Substitutions in a minibinder against an Actinomycetes DNA-binding protein

The target is a DNA-binding protein from Actinomycetes, or possibly one domain of it: MADSELIQQVAATTGLSPAEAARVVDDVLAFYGETVEEFVRRRHGQMQTYGARNAEIFATLAAEIRQRRVAAPELSERQLRRMIYG

The starting binder: DDDDEGSPEGRRARRIFAAVMQVLLLFGDLPPPEFAEALYRLARRRGVARPTMRRLRRAVEEARASGLDPEIAERLEAILSDDEFRRAFERAQ

Folding the sequences together gives this model.
């Protein structure tokens, strides 16, 4: 959930209502999550095609996501499992 | 399409563009082409008028007039002037 201070700052500098500003903040958060989720899903499928074992897959995904540090949200193993298994 | 600047829909679109750009800067240092694609994708999700370069520049100007930190405004203006941003933004159209 987005920080209320951020929501208020966005609303104040744009003229959006607080509700609209919150929607924009949530959309950006979801975009970053979807971008990382799309990468995770694709790489997992590729590594399974090569016969990689799950432990290797998770270690590799974690390393690749860290190399994307600028654009990626902070993720735990639990979040990665959720992206892969639903 | 370019003449919607004074309409309620045009003003709302520019407010959305300014909000998206500010929040994208906060979350990271996306390279200009990726910033452009993220901005376009997020604007399309909101169902507002298409973001054009003129509308984006106007949005930053209006946010600056409404109190946006000048350093943030300058960073956004630099992104909007970047050639890789403009090319990627035009391709996304």

All structures and binding effects described here come from computation, not from measurement.

Trial 1. What happens with Ala19Asp, Val23Glu and Phe27Arg in the binder's first helix? Ala19 rests on target Val24, Val23 on target Val25 and Val28, and Phe27 on target Leu29 and Tyr32.

Result: Predicted affinity decreases sharply, and the starting design remains the current lead. No reliable bound structure emerges, probably because charged groups are costly to bury against this hydrophobic surface.

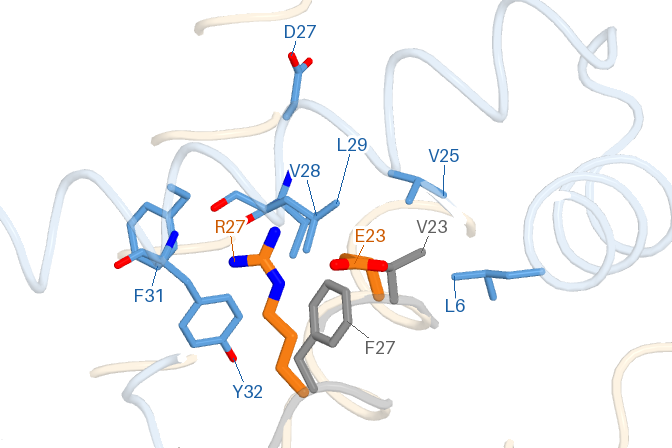
Phe27Arg and Val23Glu, overlaid on the earlier pose near target Val25, Val28, Leu29 and Tyr32, with old side chains gray, new ones orange and target residues blue. Throughout, dashed lines are the polar contacts of just the one model drawn; some don't hold up in repeat predictions, and the text doesn't count them.

Trial 2. What does Ala38Gly do in helix 2, where the alanine touches target Phe31?

Result: It is predicted to be tolerated, without gain, and is not kept. Glycine hardly reaches Phe31, while binder Leu24 picks up that ring, so the methyl group seems dispensable.

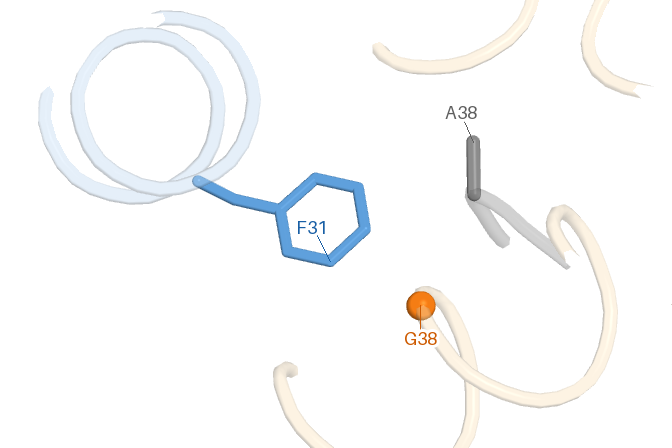
Ala38Gly beside target Phe31.

Trial 3. How do Ala19Leu, Arg45Tyr and Arg46Asn fare? Ala19 meets target Val24. In helix 2, Arg45 and Arg46 form salt bridges with target Glu34 and Asp27, respectively.

Result: The variant is predicted to bind far worse and is dropped. It cannot be placed with confidence. Leucine may crowd the interface, and neither neutral replacement can form a salt bridge.

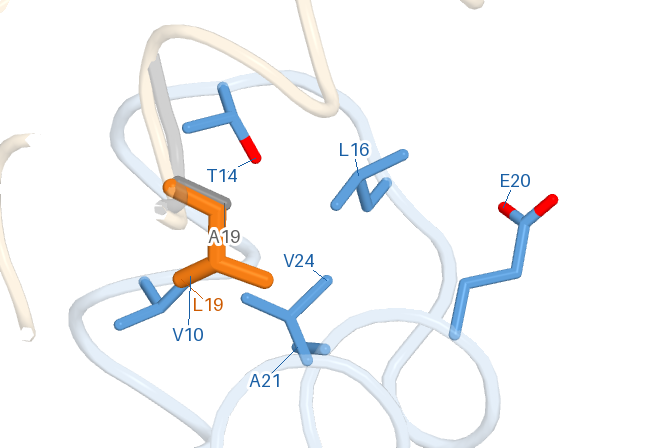
Ala19Leu, overlaid on the earlier pose near target Val10, Leu16 and Val24.

Trial 4. What about Ala18Ile with Leu30Phe? Ala18 in helix 1 grazes target Thr14, and Leu30 in the following loop lies against target Tyr32.

Result: The pair is predicted to weaken binding and is set aside. Either larger side chain might fit poorly, but the modelled complex is too uncertain to tell.

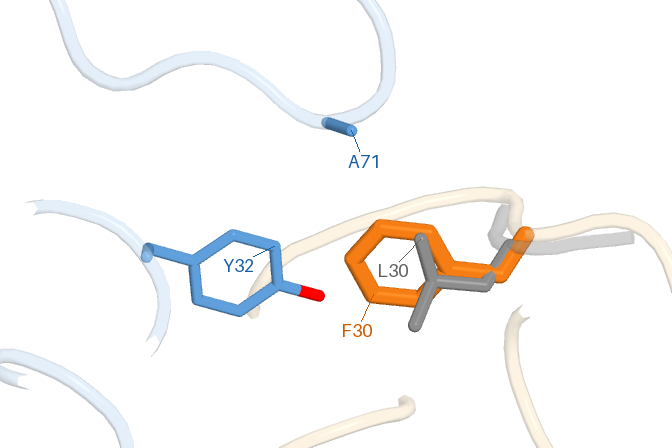
Leu30Phe, overlaid on the earlier pose near target Tyr32 and Ala71.

Trial 5. What follows from Val23Ala, Ser66Ala and Ala78Arg? Val23 touches target Val25 and Val28, Ser66 in helix 3 touches target Thr13, and Ala78 in helix 4 makes no lasting contact.

Result: Predicted affinity increases, and this becomes the current lead. Ala23 retains only Val28, Ala66 stays on Thr13, and Arg78 finds no steady partner. Binder Leu24 gains target Phe31. A smaller residue at 23 may let the helix settle better, though no substitution can be credited alone.

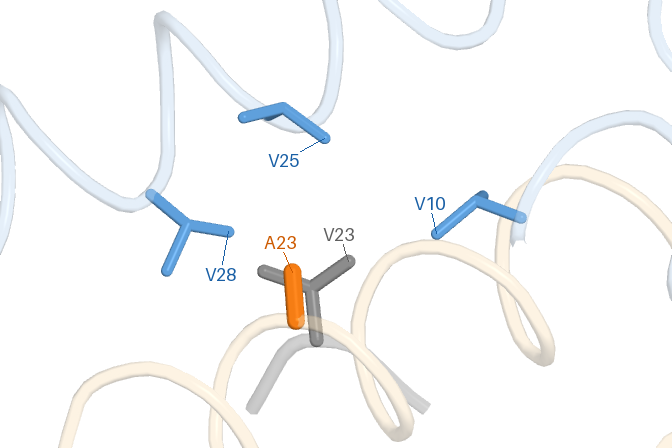
Val23Ala beside target Val10, Val25 and Val28.

Trial 6. How does the binder respond to Ala19Trp, Leu26Met and Gly67Tyr? In helix 1, Ala19 contacts target Val24 and Leu26 target Leu6, while loop residue Gly67 brushes target Thr13.

Result: The set is predicted to be very damaging and is discarded. No dependable binding arrangement is found. Bulk at position 19 is again a suspect.

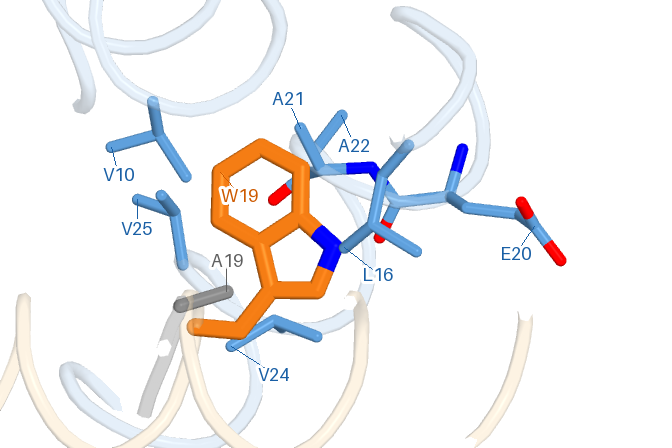
Ala19Trp, overlaid on the earlier pose near target Val10, Leu16 and Val24.

Trial 7. What is the effect of Leu30Met, Ala38Leu and the reversal Ala66Ser? Leu30 now touches target Phe31 and Tyr32, Ala38 target Phe31, and Ala66 target Thr13.

Result: The variant is inferior by the score, so the current lead stands. Met30 keeps only Tyr32, while Leu38 and Ser66 keep their partners. Despite gains elsewhere, binder Val20 loses target Val24, and binder Leu24 loses target Phe31 and its backbone hydrogen bond to Tyr32. The new side chains may disturb the fit around these two rings.

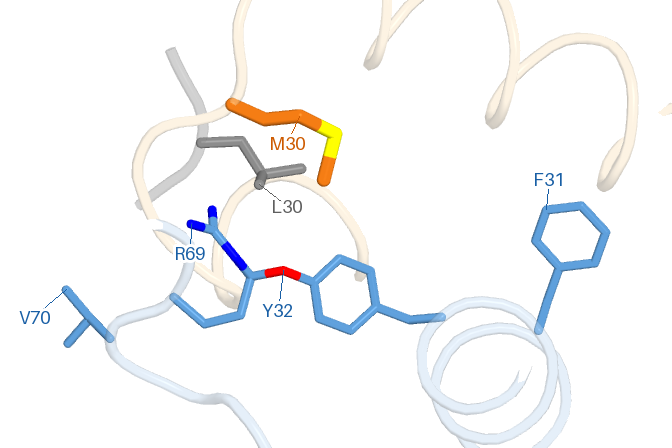
Leu30Met beside target Phe31 and Tyr32.

Trial 8. What do Leu24Val and Glu34Arg bring? Leu24 in helix 1 lies against target Val28, Phe31 and Tyr32. Binder Glu34 in helix 2 has no regular target partner.

Result: Predicted affinity decreases, and neither is kept. Val24 of the binder holds Val28 and the backbone hydrogen bond but loses its packing against both rings. Arg34 pairs with target Glu38, and binder Arg45 with target Asp27. These salt bridges apparently cannot make up for valine's shorter reach.

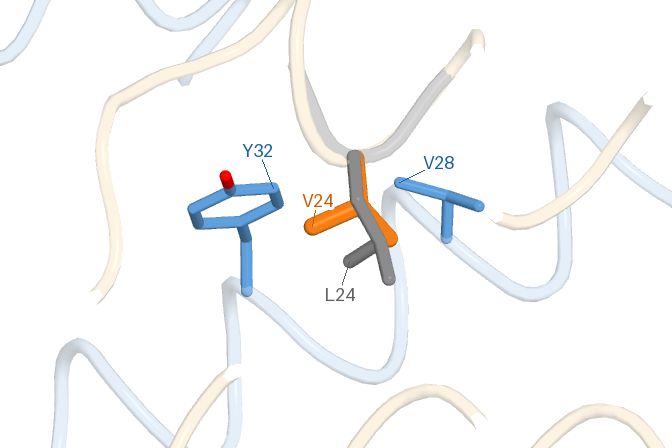
Leu24Val near target Val28 and Tyr32, with the old binder overlaid on the new pose.

Trial 9. How does Phe27Leu fare alone? This helix 1 ring contacts target Leu6, Val25, Leu29 and Tyr32.

Result: It is predicted to strengthen binding and joins the current lead. Leu27 trades Val25 for target Val28 and keeps the rest, and binder Arg15 gains a hydrogen bond to the backbone of target Thr14. A branched aliphatic side chain probably fits this hydrophobic patch better than a flat ring.

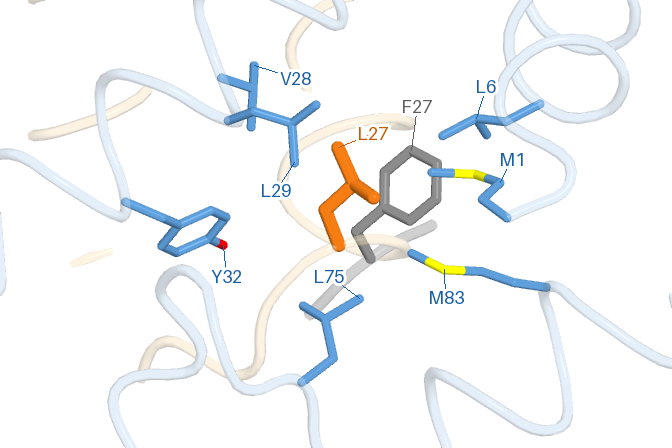
Phe27Leu among target Leu6, Val28, Leu29 and Tyr32.

Trial 10. What does Met21Leu do at a helix 1 position without persistent target contact?

Result: Predicted affinity is about the same, and methionine stays. Leucine does not engage the target either. The Arg15 hydrogen bond disappears, suggesting that it contributes little.

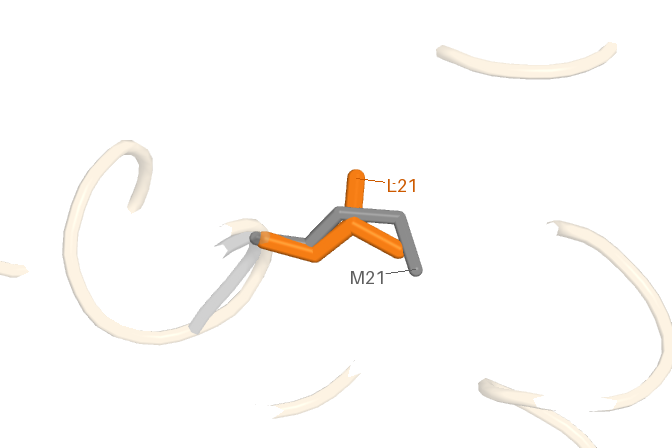
Met21Leu, with the old binder overlaid on the new pose and no target residue nearby.

Trial 11. What comes of Gly28Ala with Arg46Lys? Loop residue Gly28 skims target Tyr32, and Arg46 leans on target Arg23 while pairing with Asp27.

Result: This variant is predicted to bind worse and is dropped. Ala28 only grazes target Tyr32 and Arg69. Lys46 keeps the salt bridge but sits near the like charge of Arg23. Binder Leu24 loses target Phe31 and its hydrogen bond to Tyr32, perhaps because the loop shifts without glycine.

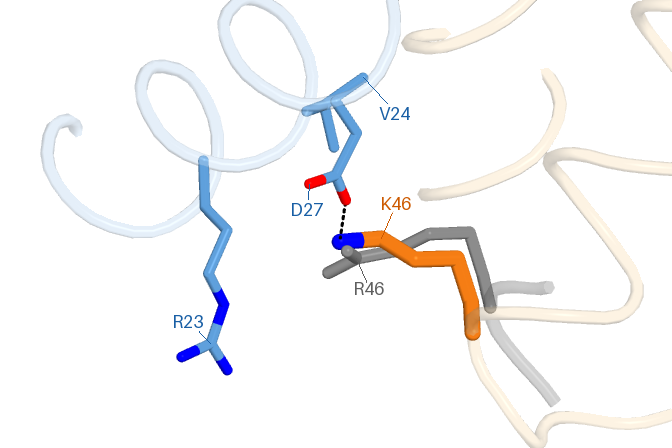
Arg46Lys beside target Arg23, Val24 and Asp27.

Trial 12. And Leu26Ile with Arg46Tyr? Leu26 touches target Leu6, and Arg46 contacts target Arg23 and Asp27.

Result: The pair is predicted to be tolerated, but does not displace the current lead. Ile26 keeps Leu6. Tyr46 lies against target Arg23 and Val24 and hydrogen bonds to Asp27, which also gains a salt bridge from binder Arg45. Together these may replace the original ion pair.

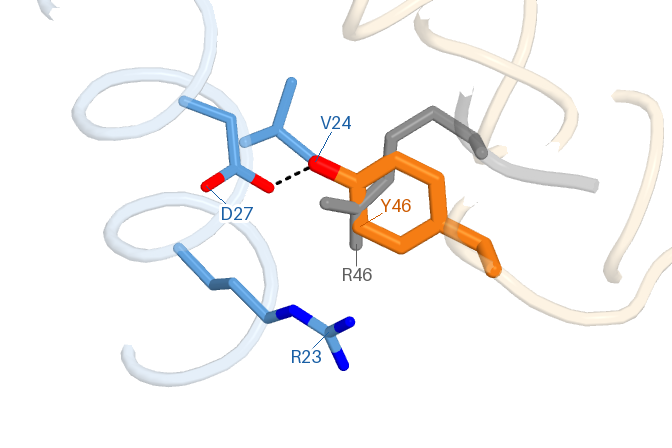
Arg46Tyr beside target Arg23, Val24 and Asp27.

Trial 13. What happens with Arg15His, Ala19Tyr and Ala66Ile? Arg15 in helix 1 lies along target Thr14, Gly15 and Leu16. Ala19 meets target Val24, and Ala66 target Thr13.

Result: They are predicted to weaken binding greatly and are not kept. The binder has no trustworthy placement. As in every trial that enlarges Ala19, crowding is plausible, although the accompanying substitutions may contribute.

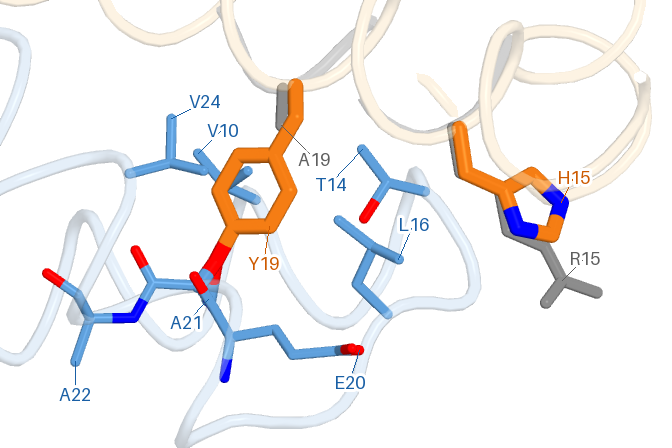
Ala19Tyr and Arg15His near target Thr14, Leu16 and Val24.

Trial 14. How do Ala38Trp and Arg46Lys combine? Ala38 touches target Phe31, and Arg46 contacts target Arg23 and Asp27.

Result: The variant is far inferior by the score and is discarded. Trp38 reaches target Phe31, Tyr32 and Thr35, and Lys46 keeps the salt bridge. Binder Leu24, however, loses both rings and its hydrogen bond, so the large indole may displace more valuable contacts than it adds.

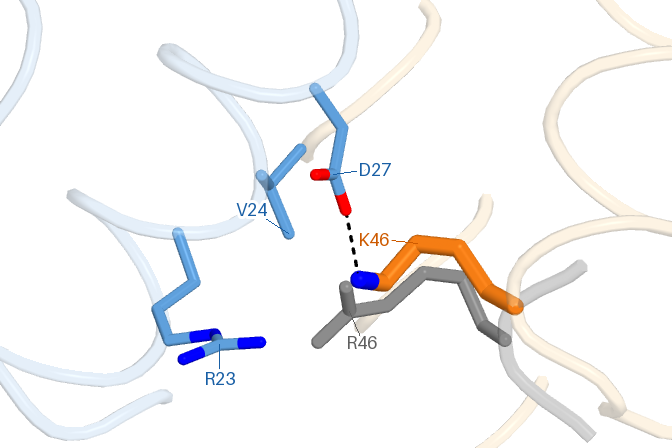
Arg46Lys near target Arg23, Val24 and Asp27.

Trial 15. What about Pro33Ala in helix 2, where proline has no stable target contact?

Result: Predicted binding is essentially unchanged, and proline stays. Alanine also has no target partner, which likely explains the indifference.

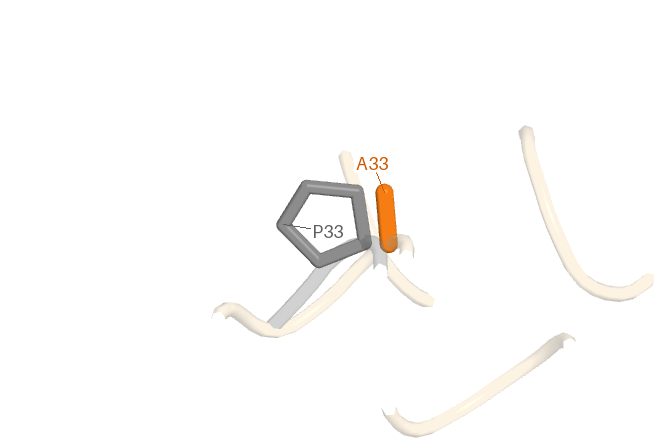
Pro33Ala, with no target residue nearby.

Trial 16. What do Asp1Ser at the binder's N-terminus and Phe17Leu in helix 1 do? Neither original residue consistently touches the target.

Result: The pair is predicted to be advantageous and is carried forward. Neither new residue engages the target, the Arg15 hydrogen bond is lost, and binder Ile16 leaves target Leu16. The contacts do not explain the gain.

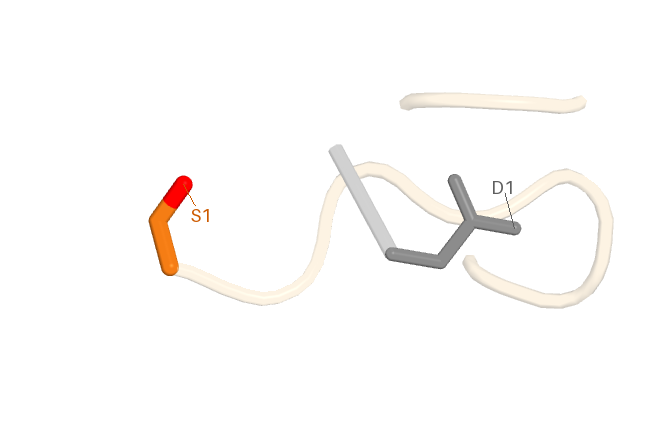
Asp1Ser, with the old binder overlaid on the new pose and no target residue nearby.

The best design overall carries Asp1Ser, Phe17Leu, Val23Ala, Phe27Leu, Ser66Ala and Ala78Arg. It has a confidently modelled interface and is predicted to bind far better than the start.

Its sequence is: SDDDEGSPEGRRARRILAAVMQALLLLGDLPPPEFAEALYRLARRRGVARPTMRRLRRAVEEARAAGLDPEIAERLERILSDDEFRRAFERAQ

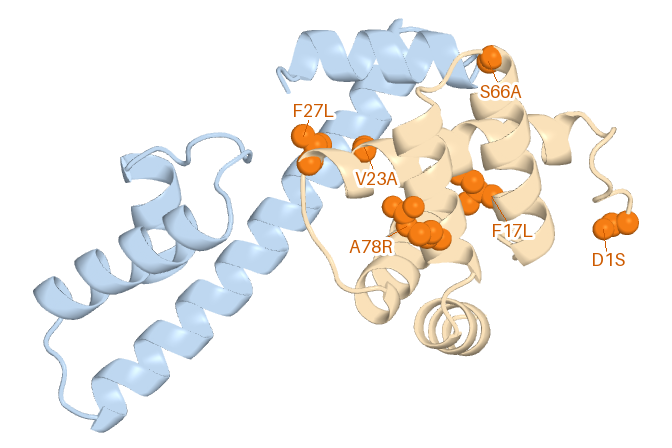
The final complex, with the target pale blue, the binder pale orange and side chains that differ from the start as orange spheres.

What does this target want from a binder? The predictions favor a hydrophobic face on helix 1, with small residues at 19 and 23 against target Val24 and Val28. They favor leucine at 24, reaching target Phe31 and Tyr32, and at 27, against target Leu6, Val28, Leu29 and Tyr32. Binder Val20, Leu26 and Leu30 extend this surface, while Gln22 and Ala66 meet target Thr13. On helix 2, they favor a small residue at 38 and a partner for target Asp27, with arginine or tyrosine serving at 46.

The predictions argue against charge on the hydrophobic face, bulk at 19 or 38, and changes that pull binder Leu24 off the two aromatic rings, even when new contacts form elsewhere. Most of these preferences are inferred from combined substitutions, and only Phe27Leu shows a predicted gain on its own.